A tyrosine in a loop was the only aromatic residue at the binding site on the target, a Cro/C1-type HTH domain-containing protein from Desulfonema limicola. The rest of the site was largely polar or positively charged, and the starting design was a helical minibinder of 91 residues. All complexes described here were modeled, and every binding outcome is a prediction rather than a measurement.

Target sequence: MVKFNLKKLISEQEFKEKRRISVREISEITGISKTTLSLIANSKGDYKTNSENIEKLCQYFNCTPNDLMTIVPDPPDGGEQREGEKVK

Starting binder sequence: SARELRRIQNDIEDVVEVFDDHNMPSDETLAAMMLFDQDPNNYYIIRHLLRLFLRSLQNVPHPTREMRRAIRVLRREIRVARRLIREQQHQ

A model of the two together, with the target as the first chain:
């Protein structure tokens, strides 16, 4: 599944600019609806968006798709195998 | 009407902002938002989403002024959505 790092990118931008950045502001600048932005921000890998929205967000944050998107493995079944908490 | 549909869609956008500002979207609400995102003109999906928003806000023990305003808007738009569904059924 694909997880979006939108909340992380917003937080990083807020730190750089020393101000709060709302979803409303991102929506106005990018043209992406607040509903779509909320879905991208809150999805756990089950929301699909189009390449146009990926482009607009990458342009807004001045980042690459690799910064915006993370491929996340499906949850393990049962969880009885010991996995290290450290992920490379 | 097309004007009423656009108003409901805009009101949904405003309520989504309220939910995000208060970290409120549940998994059930997100699922309904995904349906709306894929089919934003569907009056049944709109009514379903509006009802979920209202239920979530009514469960807040000390709602803010903006939450109370959202409740009033949601009640109005649910009535509109019900009427639009009835009109569609009579074609």
């Amino acid at each position: 599944m694909v997880k979006f790092n939108l909340k992380k990118l917003i937080s990083e931008q807020e730190f750089k600019e020393k101000r709060r950045i709302s979803v409303r502001e991102i929506s106005e600048i990018t043209g992406i609806s607040k509903t779509t932005l909320s879905l991208i921000a809150n999805s756990k890998g089950d929301y699909k968006t189009n390449s146009e929205n990926i482009e607009k967000l990458c342009q807004y944050f001045n980042c690459t798709p690799n910064d915006l998107m993370t491929i996340v493995p499906d949850p393990p079944d049962g969880g009885e195998q010991r996995e290290g908490e450290k992920v490379k | 009407s097309a004007r009423e549909l656009r108003r409901i869609q805009n009101d949904i956008e405003d309520v989504v902002e309220v939910f995000d500002d208060h970290n409120m979207p549940s998994d059930e609400t997100l699922a309904a938002m995904m349906l709306f995102d894929q089919d934003p003109n569907n009056y049944y999906i709109i009514r379903h989403l509006l009802r979920l928003f209202l239920r979530s806000l009514q469960n807040v023990p000390h709602p803010t002024r903006e939450m109370r305003r959202a409740i009033r808007v949601l009640r109005r738009e649910i009535r509109v959505a019900r009427r639009l569904i009835r009109e569609q059924q009579h074609q």

In helix 1 of the starting binder, E13 hydrogen-bonded to target K34 and T35, and D20 to target S38 and N42. D14 formed a salt bridge with target K34, and E17 with target R24 and K34. In helix 2, D27 paired with target K44, while L30, M33 and M34 covered a surface including target T35, L39, N42 and the tyrosine, Y47. Binder D37 hydrogen-bonded to target T36 and Y47. Each variant carried mutations in the binder and was compared with the reference, the best design up to that point.

With V16I, predicted engagement of the target was preserved. In helix 1, valine had only grazed target K34, T35 and S38, whereas isoleucine rested against T35. Binder E13 lost contact with target S33, and binder M33 with T35, so the added methyl group apparently traded contacts without net gain. The reference was unchanged.

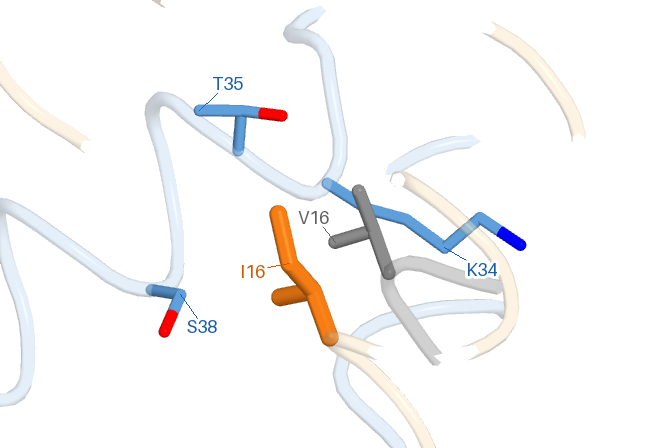
V16I near target K34, T35 and S38, with the old side chain in gray, the new one in orange and target residues in blue. The close-ups each come from a single predicted structure, whose polar contacts are dashed; the text counts only contacts that most of the models share.

The D21E/D37K variant was predicted to bind far worse. Position 21 in helix 1 went from no stable contact to a marginal one with target R20. In helix 2, K37 hydrogen-bonded to target S33 and T36 but lost the aspartate's hydrogen bond and packing with Y47. Charge reversal beside the tyrosine was the likelier cause, although it was not tested alone.

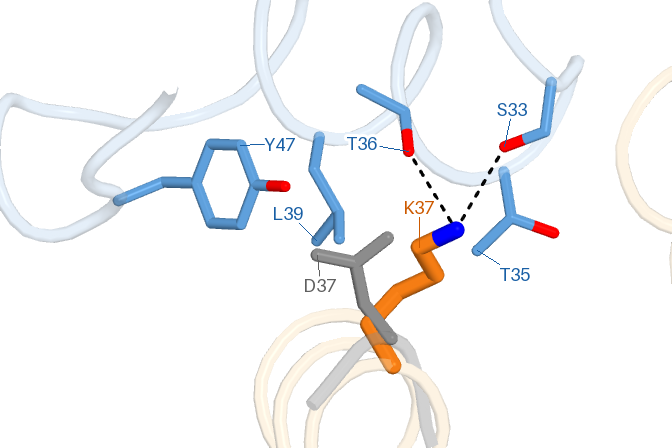
D37K with target S33, T35, T36, L39 and Y47.

Predicted affinity fell sharply for V16S/M33R, and the complex could not be modeled with confidence. Binder M33 had lain against target T35 and L39, where a bulky, charged arginine would plausibly fit poorly. Serine also removed nonpolar surface at position 16, so the loss could not be assigned to either mutation.

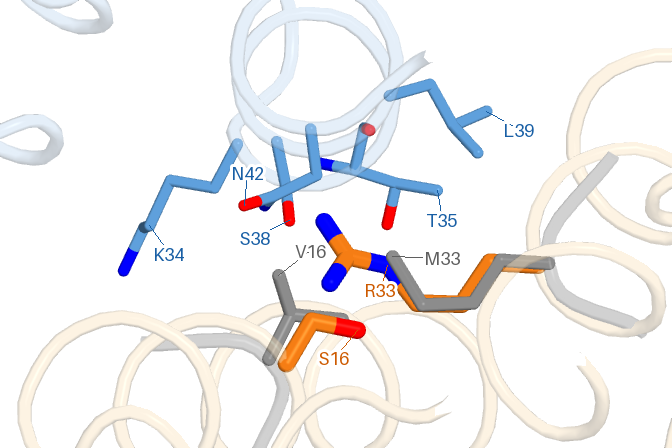
M33R and V16S laid onto the earlier design's pose, with target K34, T35, S38, L39 and N42.

P25F/M34I appeared to help binding in the model and became the reference. In the loop between helices 1 and 2, proline had only brushed target N42, whereas phenylalanine lay against target S38. I34 kept the methionine's contacts with target L39, D46 and Y47. Binder D20 lost its hydrogen bond to S38 and gained contact with target V23. The ring may have buried more surface, and isoleucine may have covered the same patch with less flexibility, but their contributions were not separated.

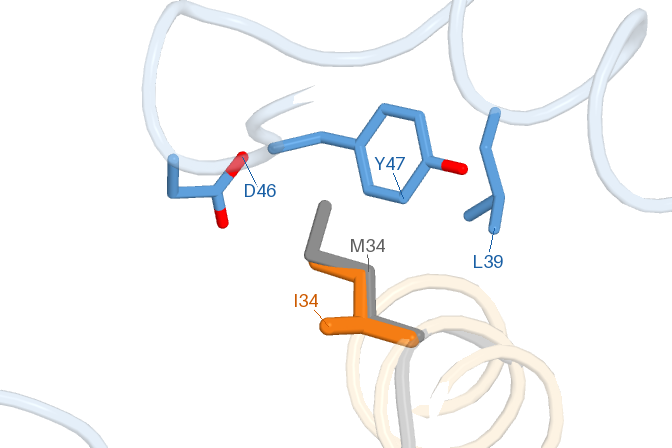
M34I with target L39, D46 and Y47, the old binder laid onto the new pose.

Adding D20E was predicted to enhance engagement. The glutamate in helix 1 kept the contact with target V23 and also hydrogen-bonded to target S38 and N42. Its extra methylene probably brought the carboxylate within reach of these polar side chains. This variant became the reference.

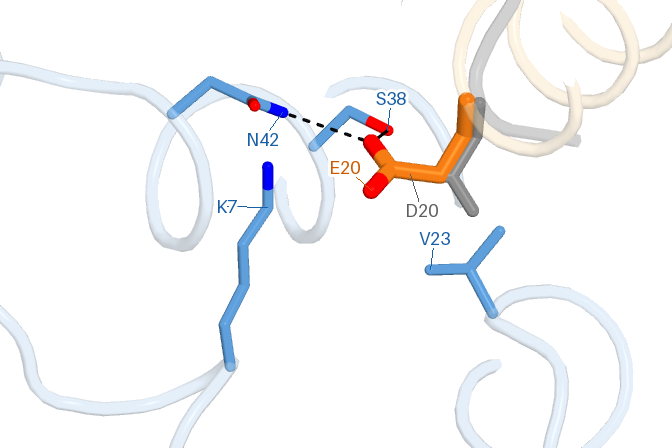
D20E with target K7, V23, S38 and N42.

The V16P/M33I variant was expected to bind much more weakly and yielded no reliable binding geometry. In the reference, binder V16 touched target K34, and binder M33 touched target T35 and L39. Proline lacks a backbone amide hydrogen and may have distorted helix 1, while the shorter, branched isoleucine may not have reproduced the methionine's fit. Either could explain the result.

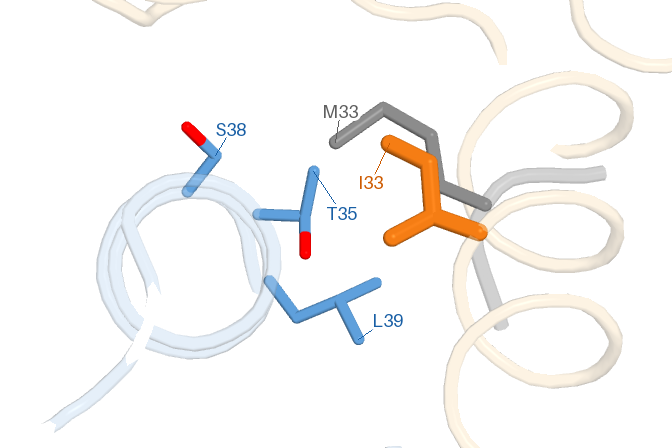
M33I with target T35, S38 and L39.

Computed affinity was retained with I34V. The smaller side chain in helix 2 still met target L39 but no longer reached D46 or Y47, and binder D37 also stopped packing against Y47. This suggested that some contact at this edge of the interface was dispensable. The reference kept I34.

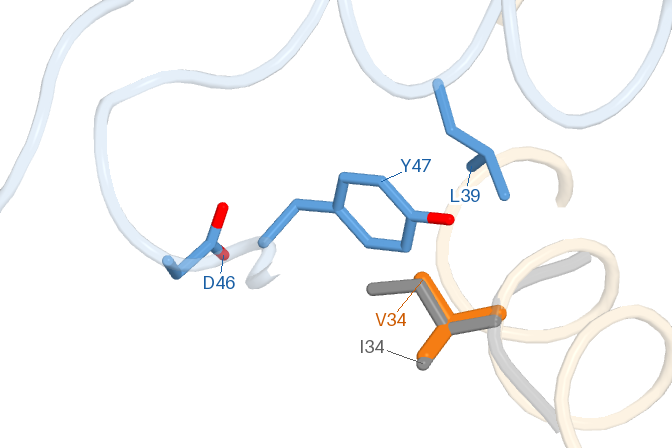
I34V with target L39, D46 and Y47.

Q38R/S56T seemed not to matter for predicted binding. Neither binder position, in helices 2 and 3 respectively, made a lasting target contact before or after mutation, consistent with the neutral result. Neither mutation was carried forward.

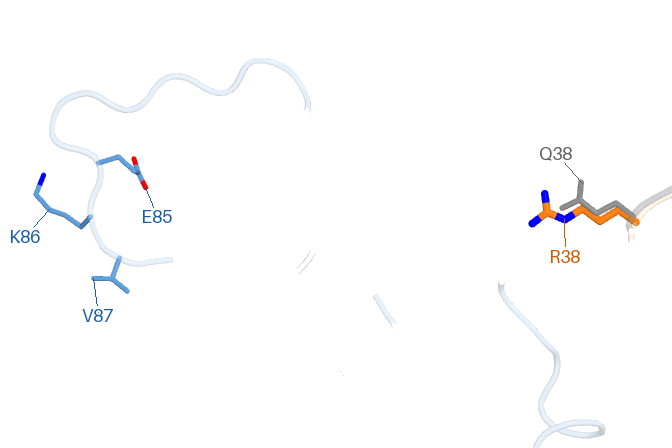
Q38R with target E85, K86 and V87.

Introducing L30K impaired predicted engagement. Leucine in helix 2 had rested against target N42, whereas lysine hydrogen-bonded to that residue's backbone. The salt bridge between binder D27 and target K44 was lost, as was the contact of binder I34 with target D46. The new hydrogen bond apparently did not repay these losses, and the added positive charge may have competed with K44 for D27.

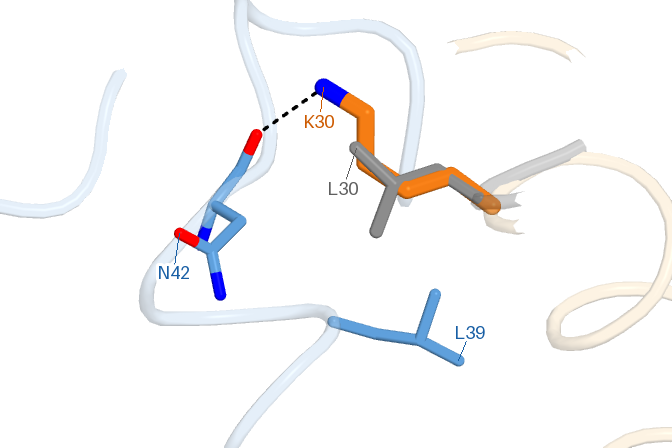
L30K with target L39 and N42.

The A31W variant was predicted to bind worse. Neither alanine nor tryptophan at this helix 2 position touched the target consistently, so the contacts did not explain the decline.

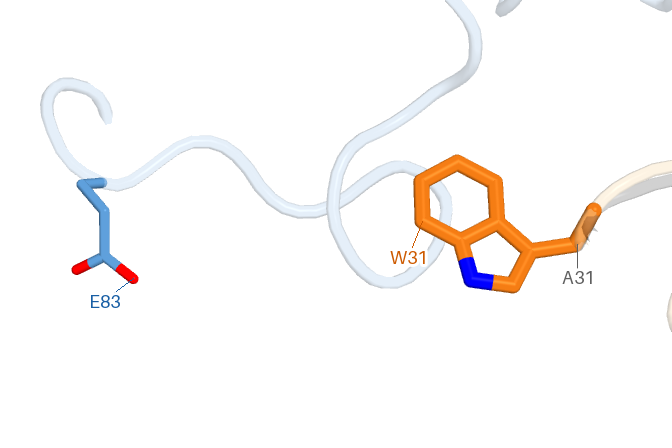
A31W with target E83.

Predicted affinity improved with E20S/D37E, which became the reference. Binder S20 kept the contact with target V23 but gave up the hydrogen bonds to target S38 and N42. Binder E37 reproduced the aspartate's hydrogen bonds to target T36 and Y47 and its packing against L39 and Y47, while binder I34 lost contact with target D46. The longer acid may have met the same partners with better geometry, but the contacts showed no clear source of the gain, and neither mutation was isolated. The hydrogen bonds from position 20 were evidently not essential in this combination.

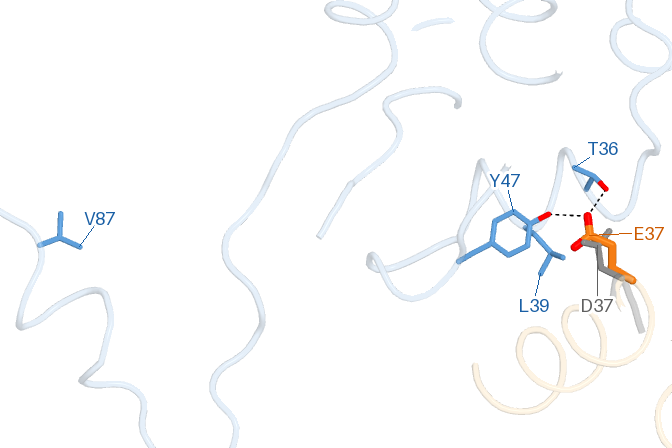
D37E with target T36, L39, Y47 and V87.

V16Y appeared to hurt modeled binding. Where valine had touched only target K34, tyrosine also lay against T35 and S38 and hydrogen-bonded to T35. Binder F25 and F36 gained contacts with target N42 and T35, respectively. However, binder E13 lost its contact with target S33 and its hydrogen bonds to the backbone of K34 and T35. The large ring probably displaced this part of helix 1, at a cost the added contacts did not cover.

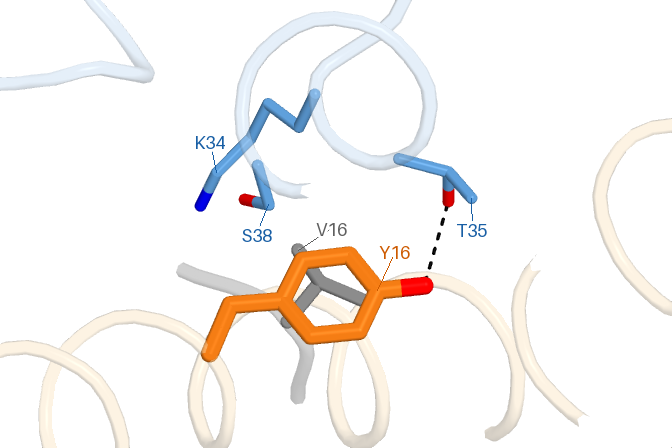
V16Y with target K34, T35 and S38.

When the binder took on I12K/E17Q in helix 1, predicted engagement was impaired. K12 hydrogen-bonded to target T35, which isoleucine had scarcely reached, and binder L30 gained contact with target L39. Q17 touched target R24 and K34 and hydrogen-bonded to the R24 backbone, but the glutamate's salt bridges to both were gone. The bridge from binder D14 to K34 also disappeared. Both mutations made the helix less negative opposite basic residues, a plausible shared reason for the decline.

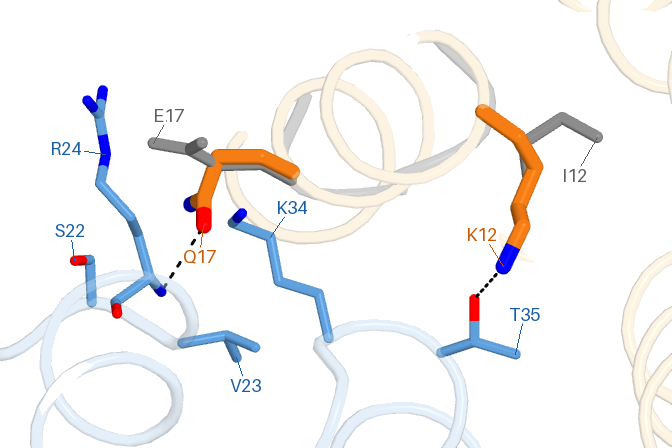
E17Q and I12K with target S22, V23, R24, K34 and T35.

The E37V/E77D variant was expected to bind far worse, and its placement on the target was uncertain. Binder E77, in helix 4, had made no persistent target contact, whereas valine at position 37 could not supply the hydrogen bonds to target T36 and Y47. Loss of this acid was therefore the more likely cause, in line with the D37K-containing variant, although an indirect effect of E77D was not excluded.

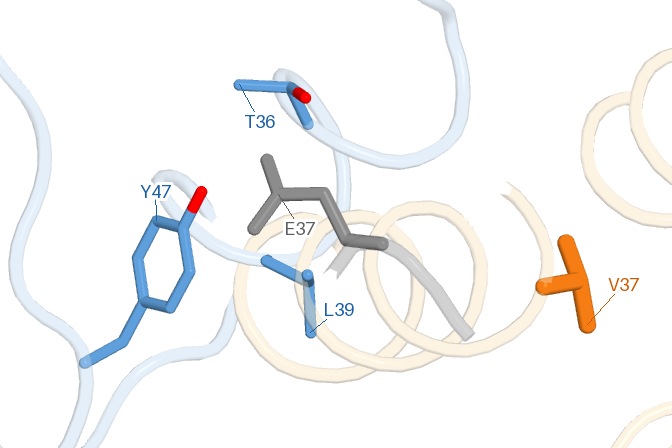
E37V laid onto the earlier design's pose, with target T36, L39 and Y47.

Computed affinity was greatly diminished by E17N/D27Y. Binder N17 still touched target R24 and K34 but could not form salt bridges with them. In helix 2, Y27 gave up the bridge to target K44 for a glancing contact with D46, and binder E13 lost contact with target S33. Removing charge pairs from both helices probably accounted for the drop, in unknown proportions.

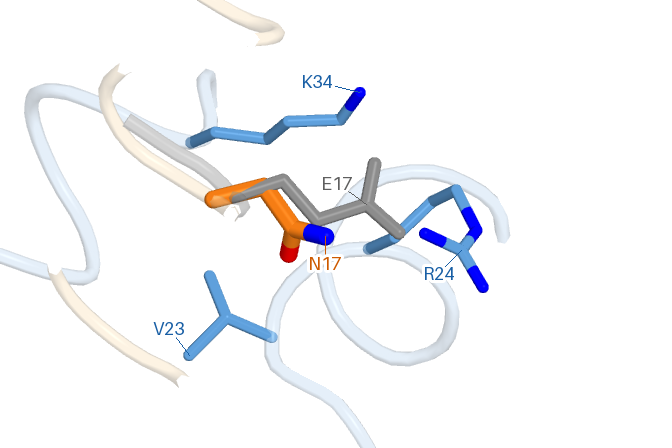
E17N with target V23, R24 and K34.

I12Y seemed to hurt predicted binding severely. Unlike the marginally engaged isoleucine, the tyrosine in helix 1 pressed against target T35 and hydrogen-bonded to it, and binder E17 gained packing with target K34. However, binder E13 lost its contact with target S33 and its hydrogen bond to the T35 backbone, and binder M33 lost contact with T35. As with V16Y, an aromatic ring beside T35 appeared to crowd out more useful interactions.

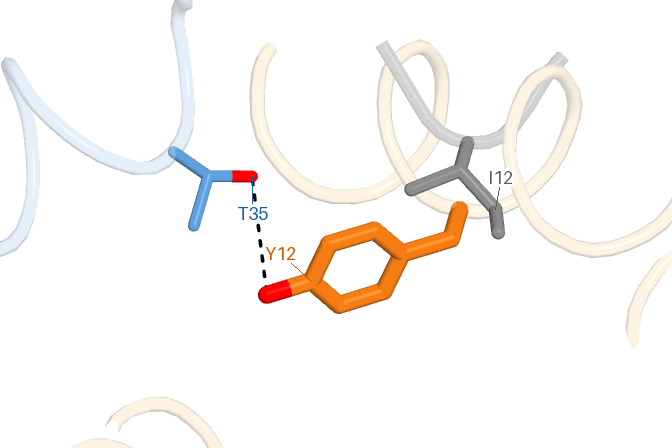
I12Y with target T35.

The best design overall was the reference established by E20S/D37E, which differed from the start by D20S/P25F/M34I/D37E. It was predicted to bind far better than the starting binder, and its interface was modeled with confidence.

Final binder sequence: SARELRRIQNDIEDVVEVFSDHNMFSDETLAAMILFEQDPNNYYIIRHLLRLFLRSLQNVPHPTREMRRAIRVLRREIRVARRLIREQQHQ

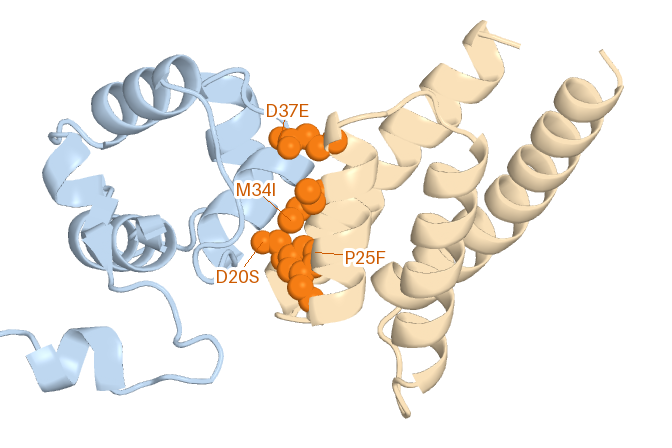
The whole final complex, with the target in pale blue, the binder in pale orange and side chains that differ from the start as orange spheres.

Overall, the predictions favored an acidic binder face with a compact nonpolar patch. In helix 1, they favored E13 seated against the backbone of target K34 and T35, with D14 pairing with K34 and E17 with both R24 and K34. Valine or isoleucine suited binder position 16, and position 20 accepted glutamate or, alongside E37, serine. The preferred loop placed binder F25 against target S38. In helix 2, the favored arrangement was D27 opposite target K44, nonpolar L30, M33 and I34 (or V34) over target N42, T35 and L39, and an acid at position 37 hydrogen-bonding to target T36 and Y47. Support for several of these preferences came only from paired mutations.

The predictions disfavored tyrosine at binder positions 12 and 16, lysine at 30 and tryptophan at 31, as well as variants that replaced M33 or removed the acids at 17, 27 or 37. New contacts were a poor trade when they came at the expense of the salt bridges or the backbone hydrogen bonds made by binder E13.